# Mutating a nanobody against a phage tail assembly protein

The target is a phage tail assembly protein from Acidaminococcus.

Target sequence: MAKKELDTVQNSAAEVEENVVVLHKPLADGTDKLVLDFERINGRTLISCEKQARKLDPAITVLALSQVYQALVAGAATNLKYDEVLNLSGKDFTALCLKAQGFLLQ

Starting nanobody, numbered sequentially rather than by an antibody scheme: EVQLVESGGGLVQAGGSLRLSCAASGSISDSYWMRWYRQAPGKQRELVASIDFKGYTNYVDSVKGRFTISRDNAENTLYLQMNSLKPEDTAVYYCWDRGPFGDYYDYWGQGTQVTVSS

Every structure and binding effect here is computed, not measured.

## Round 1: N58Y

With N58Y, the binder is expected to bind about as tightly as its parent, the starting design. In CDR2, N58 lies against target loop residues G30 and T31 and hydrogen bonds to T31. Tyrosine gives up that bond and rests on target D29 and G30, apparently an even trade. The mutation is not kept.

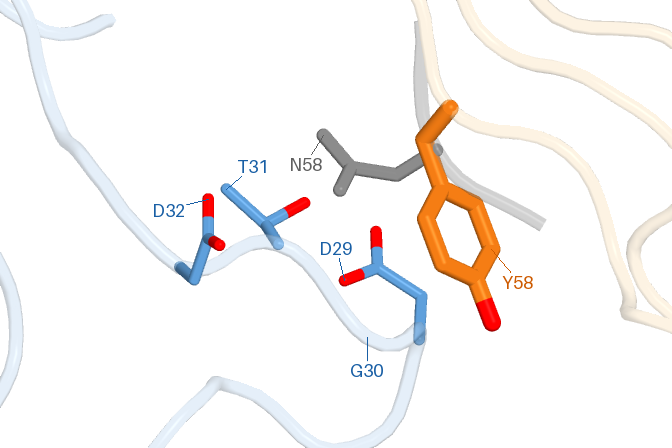
N58Y beside target D29, G30, T31 and D32, with the old side chain gray, the new one orange and target residues blue. In every panel, a dashed line is a polar contact in that particular model; the description keeps to bonds found in a majority of the models.

## Round 2: R98Q and Y104L

With R98Q and Y104L in place, the binder is predicted to underperform the parent. In CDR3, R98 forms a salt bridge with target E84 and hydrogen bonds to the backbone of target N79. Y104 bonds to the backbone of target A76 and touches L80. Glutamine lacks the charge and leucine the hydroxyl, so either could be responsible, but the variant cannot be placed reliably. The parent stays.

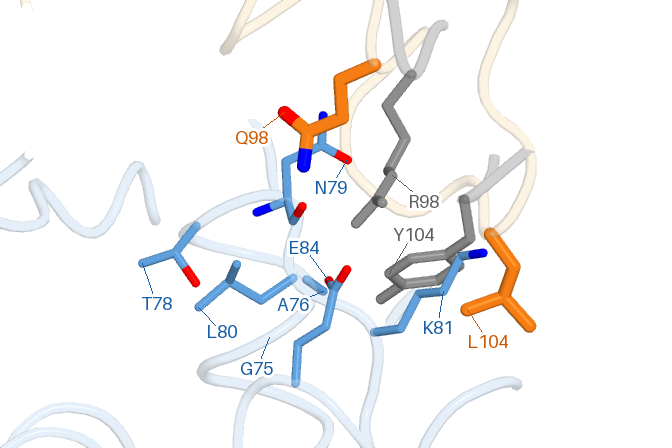
R98Q and Y104L overlaid on the parent's pose, near target A76, N79, L80 and E84.

## Round 3: S29A and G99D

S29A and G99D modify the binder, and its predicted affinity rises sharply. In CDR1, S29 has a backbone hydrogen bond to target R40, whereas alanine makes no lasting contact. In CDR3, G99 only grazes target N79, while D99 makes a backbone hydrogen bond to it.

Elsewhere, binder W33 gains a hydrogen bond to the backbone of target T78, though binder Y32 loses its packing against target V35, and binder F101 against target T45 and A76. Replacing a flexible glycine may steady CDR3, but neither mutation is tested alone. This variant becomes the parent.

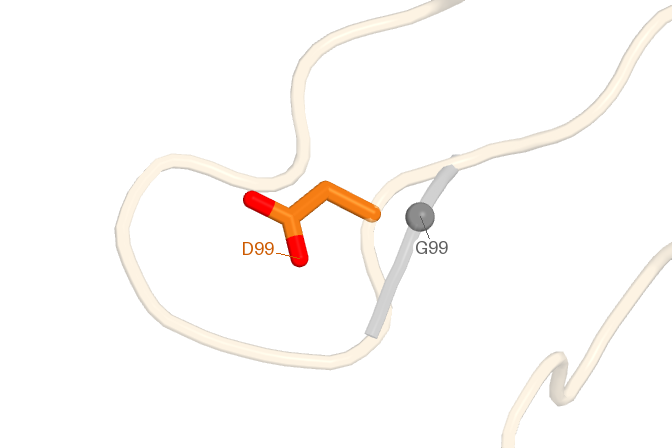
G99D, with no target residue near enough to be drawn.

## Round 4: W33I and N58Y

With W33I and N58Y, the binder is expected to bind less tightly. W33 in CDR1 sits against target L34 and N79 and bonds to the T78 backbone, while the smaller isoleucine finds no stable partner. Y58 loses the bond to target T31 and just brushes G30. The salt bridge from binder D106 to target K81 also goes. Since N58Y alone is neutral in round 1, W33I is the likelier cause, although the parent differs. Neither is kept.

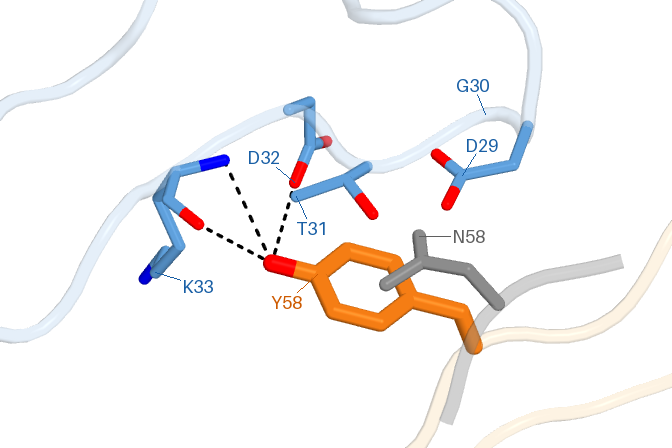
N58Y beside target residues D29 through K33.

## Round 5: S50G and F53R

With S50G and F53R in place, the modelled binder falls far short of the parent. In CDR2, S50 hydrogen bonds to target D29, and F53 lies across target V35 and D37. Glycine removes the hydroxyl, and arginine replaces a flat ring with a flexible, charged chain. No dependable pose emerges to show which matters more, and both are dropped.

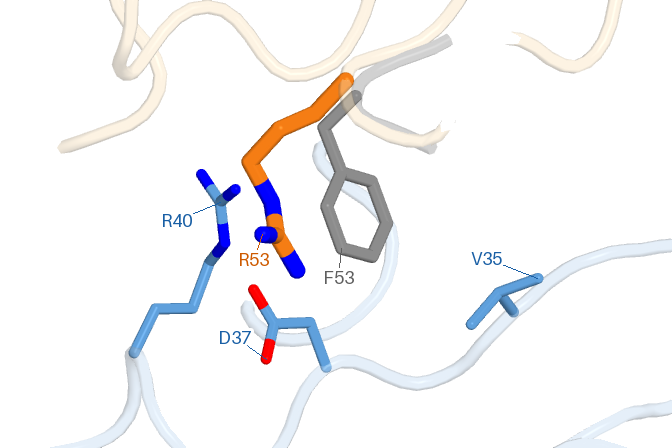
F53R overlaid on the parent's pose, near target V35, D37 and R40.

## Round 6: F53W and Y56E

F53W and Y56E alter CDR2, and computed affinity falls steeply. The parent's rings both touch V35 on a target strand, with F53 also reaching target D37 and Y56 target K33. Tryptophan may be too bulky, or glutamate may cover the strand poorly despite the nearby lysine. Both ideas are tentative because the variant's position is uncertain. The parent is unchanged.

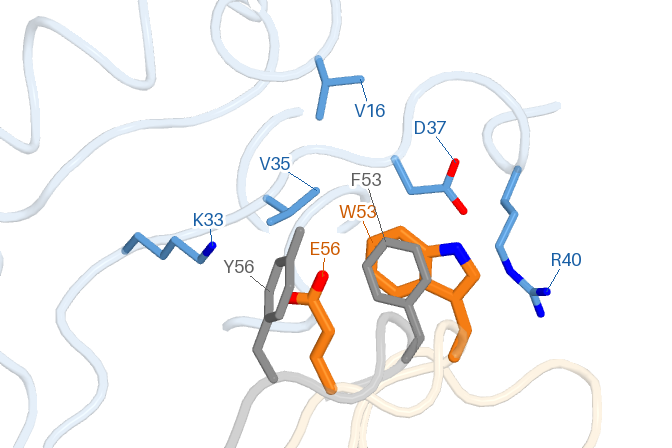
F53W and Y56E with target K33, V35, D37 and R40.

## Round 7: W33Y

With W33Y, the binder is expected to bind far less tightly. Tryptophan's packing against target L34 and N79 and its bond to T78 give way to glancing contacts with target T31, K33, L34 and T78. Binder N58 also loses its packing against target G30 and T31, and binder D99 its bond to target N79. This suggests that the indole's size and shape support the wider interface in a way a smaller aromatic cannot. W33 stays.

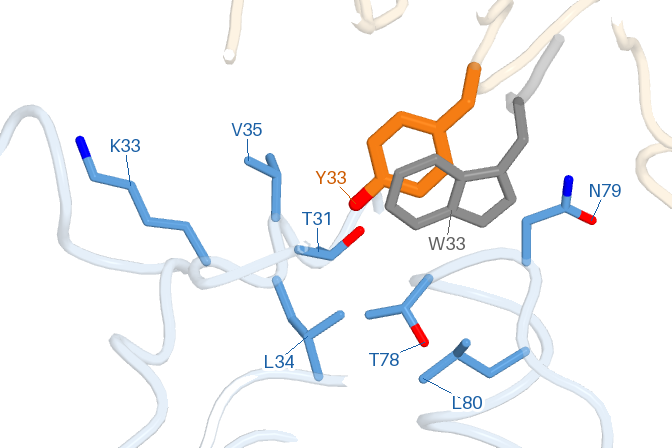
W33Y among target T31, K33, L34, T78 and N79.

## Round 8: Y32E and Y56I

With Y32E and Y56I in place, the binder is predicted to trail the parent by a wide margin. Y32 in CDR1 hydrogen bonds to the backbone of target V35 and leans on R40, T78 and N79, while binder Y56 covers target K33 and V35. Losing either ring could matter, but the new contacts are unresolved. Neither mutation carries forward.

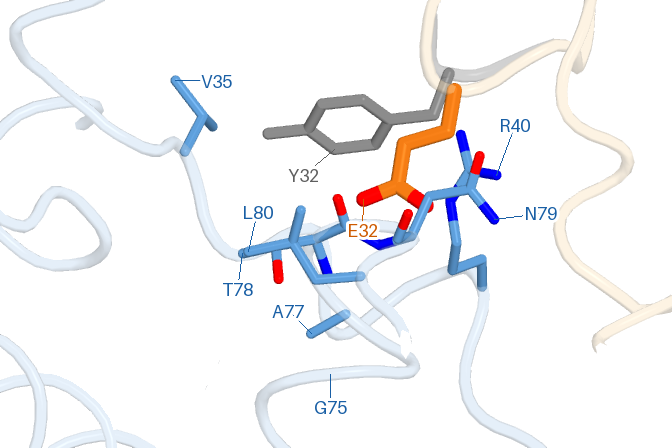
Y32E overlaid on the parent's pose, near target V35, R40, T78 and N79.

## Round 9: N58I

N58I changes the binder, and its predicted affinity rises. Asparagine touches target D29, G30 and T31 and hydrogen bonds to T31, whereas isoleucine keeps only the packing against G30 and T31. Meanwhile, binder W33 exchanges its hydrogen bond for packing against target T78 and L80.

The T31 bond therefore looks dispensable. A compact, branched hydrophobe may fit this loop better than the large tyrosine, which brings no gain in round 1. N58I joins S29A and G99D in the new parent.

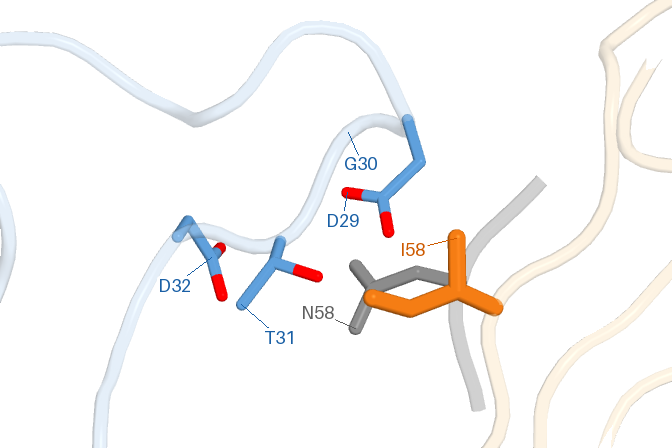
N58I beside target D29, G30, T31 and D32.

## Round 10: W33N and R98Q

With W33N and R98Q, the binder is expected to bind much more weakly. Asparagine is probably too small to span target L34, T78, N79 and L80 as W33 does, and glutamine cannot reproduce R98's salt bridge to target E84. The variant has no trustworthy pose, and the two effects cannot be separated. The parent stands.

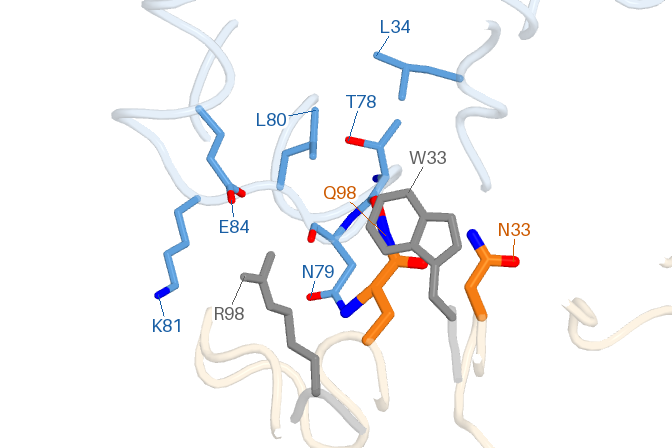
W33N and R98Q with target L34, T78, N79, L80, K81 and E84.

## Round 11: Y104I and D106T

With Y104I and D106T in place, the modelled binder greatly underperforms the parent. Both CDR3 residues engage target K81, with Y104 lying against it and the adjacent L80, and D106 pairing with its charge. Removing the ring and the acid together plausibly loosens this patch, though where the replacements sit is unclear. Both are discarded.

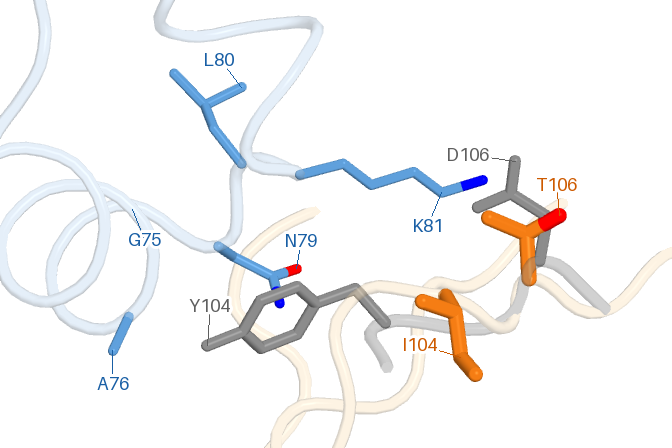
Y104I and D106T overlaid on the parent's pose, near target A76, L80 and K81.

## Round 12: F53G

F53G removes a CDR2 side chain, and computed affinity drops heavily. Glycine has nothing to lay across target V35 and D37, and it may also make the loop floppier. No reliable pose is found, but this single mutation points to F53 as important in its own right, so it stays.

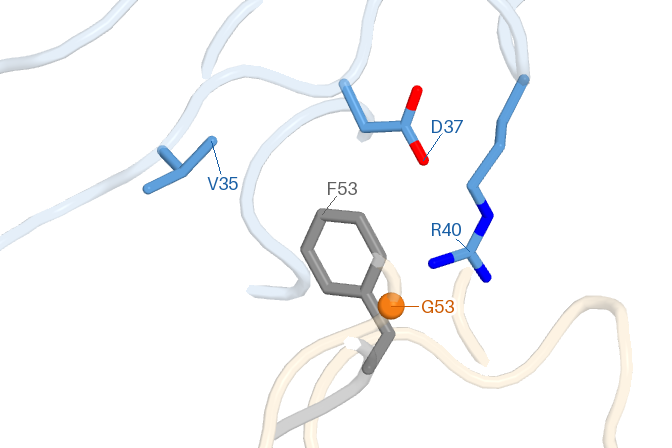
F53G near target V35, D37 and R40.

## Round 13: Y56F

With Y56F, the binder is expected to bind far less tightly. In this parent, Y56 rests on target K33 and hydrogen bonds to target D32. Phenylalanine lacks only the hydroxyl, which suggests that this bond matters, although the variant's geometry is too uncertain to confirm it. Tyrosine is retained.

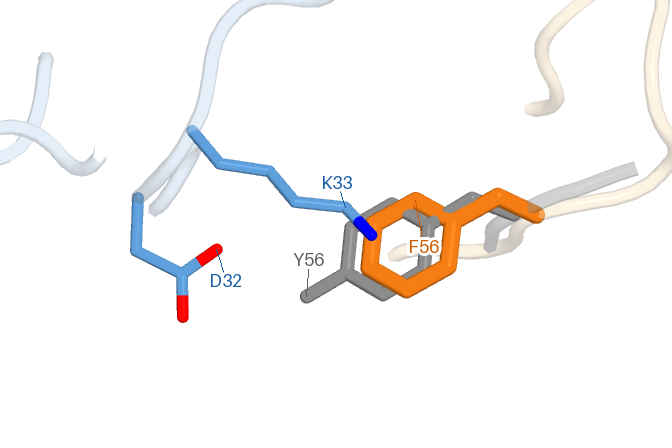
Y56F overlaid on the parent's pose, beside target D32 and K33.

## Round 14: F53K

With F53K in place, the binder is predicted to lag far behind the parent. Lysine could in principle pair with target D37, but no settled binding mode appears. Alongside the glycine, arginine and tryptophan variants, this suggests that target V35 and D37 suit a flat, nonpolar ring of phenylalanine's size. The mutation is dropped.

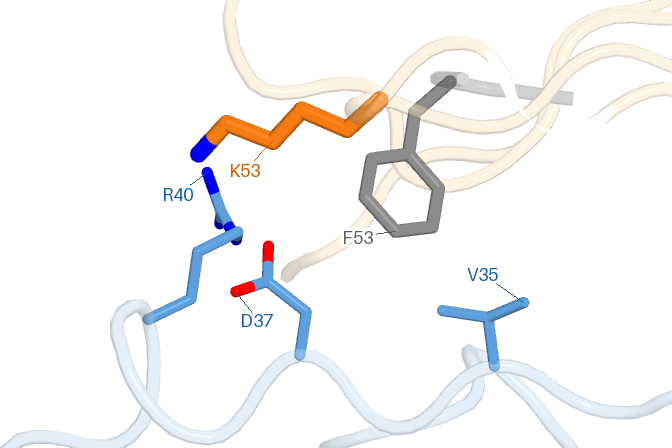
F53K near target V35, D37 and R40.

## Round 15: K54R and I58Y

K54R and I58Y modify CDR2, and predicted affinity falls. Arginine settles against target V35, which lysine only skims, but tyrosine trades isoleucine's packing against target G30 and T31 for a faint touch on G30. Binder W33 gains contact with target T31 while losing T78 and L80. A poorer fit at position 58 may outweigh the arginine contact, though K54R is not tested alone. Neither is kept.

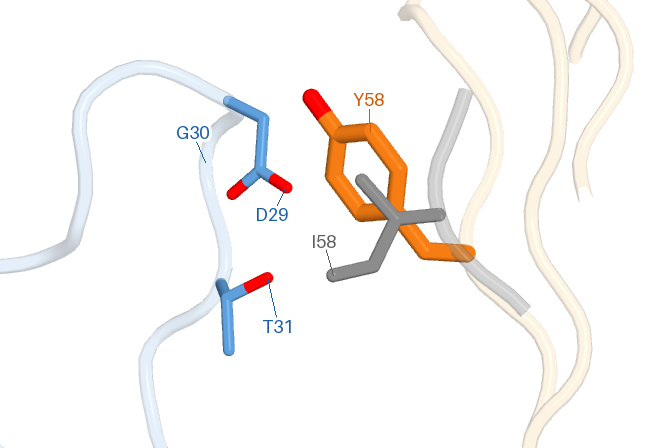
I58Y beside target D29, G30 and T31.

## Round 16: D30R and Y104D

With D30R and Y104D, the binder is expected to bind much less tightly. In CDR1, position 30 swaps a backbone hydrogen bond to target R40 for a salt bridge with target D37. D104 still touches target K81 but loses tyrosine's contact with L80. Binder W33 also loses its packing against target T78, and binder D99 its bond to target N79. The new charge pair apparently cannot offset these losses, and the parent stays.

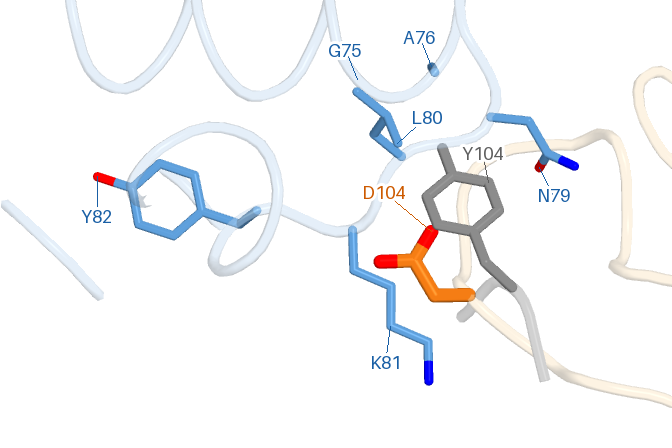
Y104D near target N79, L80, K81 and Y82.

## Round 17: P100T and Y104L

With P100T and Y104L in place, the binder is predicted to fare far worse than the parent. P100 makes only marginal contact with target R40 and N79, but its rigidity may shape CDR3. Leucine may also cover target L80 and K81 less well than tyrosine. The variant cannot be positioned with confidence, so the cause remains open, and both mutations are dropped.

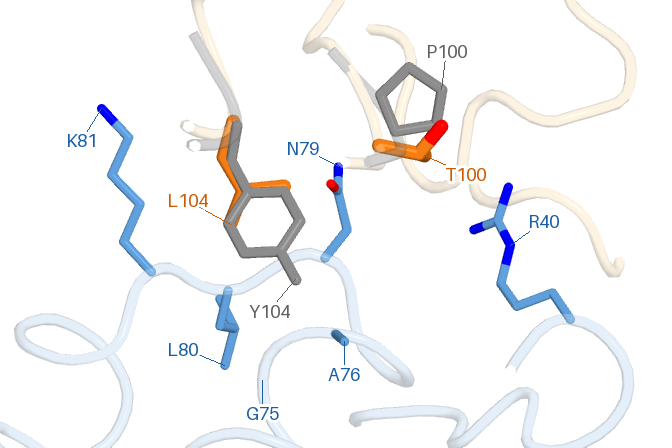
P100T and Y104L with target R40, N79, L80 and K81.

## What this target wants from a binder

The best design comes from round 9. It carries S29A, N58I and G99D and is predicted to bind far better than the start, with a confidently modelled interface.

Final sequence: EVQLVESGGGLVQAGGSLRLSCAASGSIADSYWMRWYRQAPGKQRELVASIDFKGYTIYVDSVKGRFTISRDNAENTLYLQMNSLKPEDTAVYYCWDRDPFGDYYDYWGQGTQVTVSS

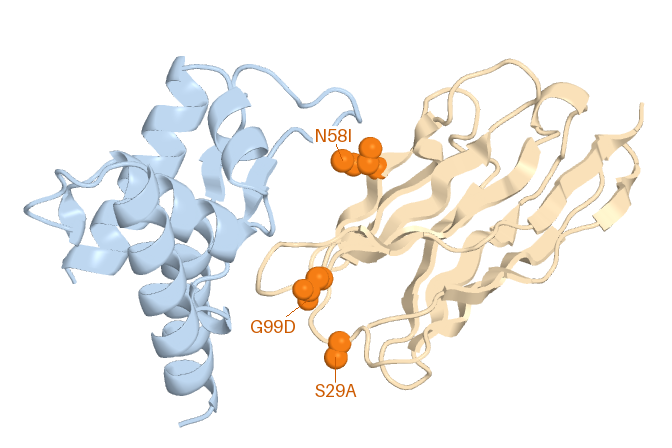
The final complex, with the target pale blue, the binder pale orange and the S29A, N58I and G99D side chains as orange spheres.

The predictions favor specific aromatics on the binder: tryptophan at 33 across target L34 and T78 to L80, phenylalanine at 53 over target V35 and D37, and tyrosine at 56 bonded to target D32. Single mutations support each of these, as well as a compact isoleucine at 58 against target G30 and T31.

They also favor A29 together with D99, which makes a backbone hydrogen bond to target N79. Binder Y32 and Y104 look worth keeping for their packing, as do binder R98 and D106 for their salt bridges to target E84 and K81, although that evidence comes from paired mutations. In the final model, binder R35 and L47 also engage target D29, but neither is varied.

The predictions argue against shrinking the interface rings, replacing them with charged side chains because an opposite charge is nearby, or assuming that conservative swaps such as W33Y and Y56F are harmless.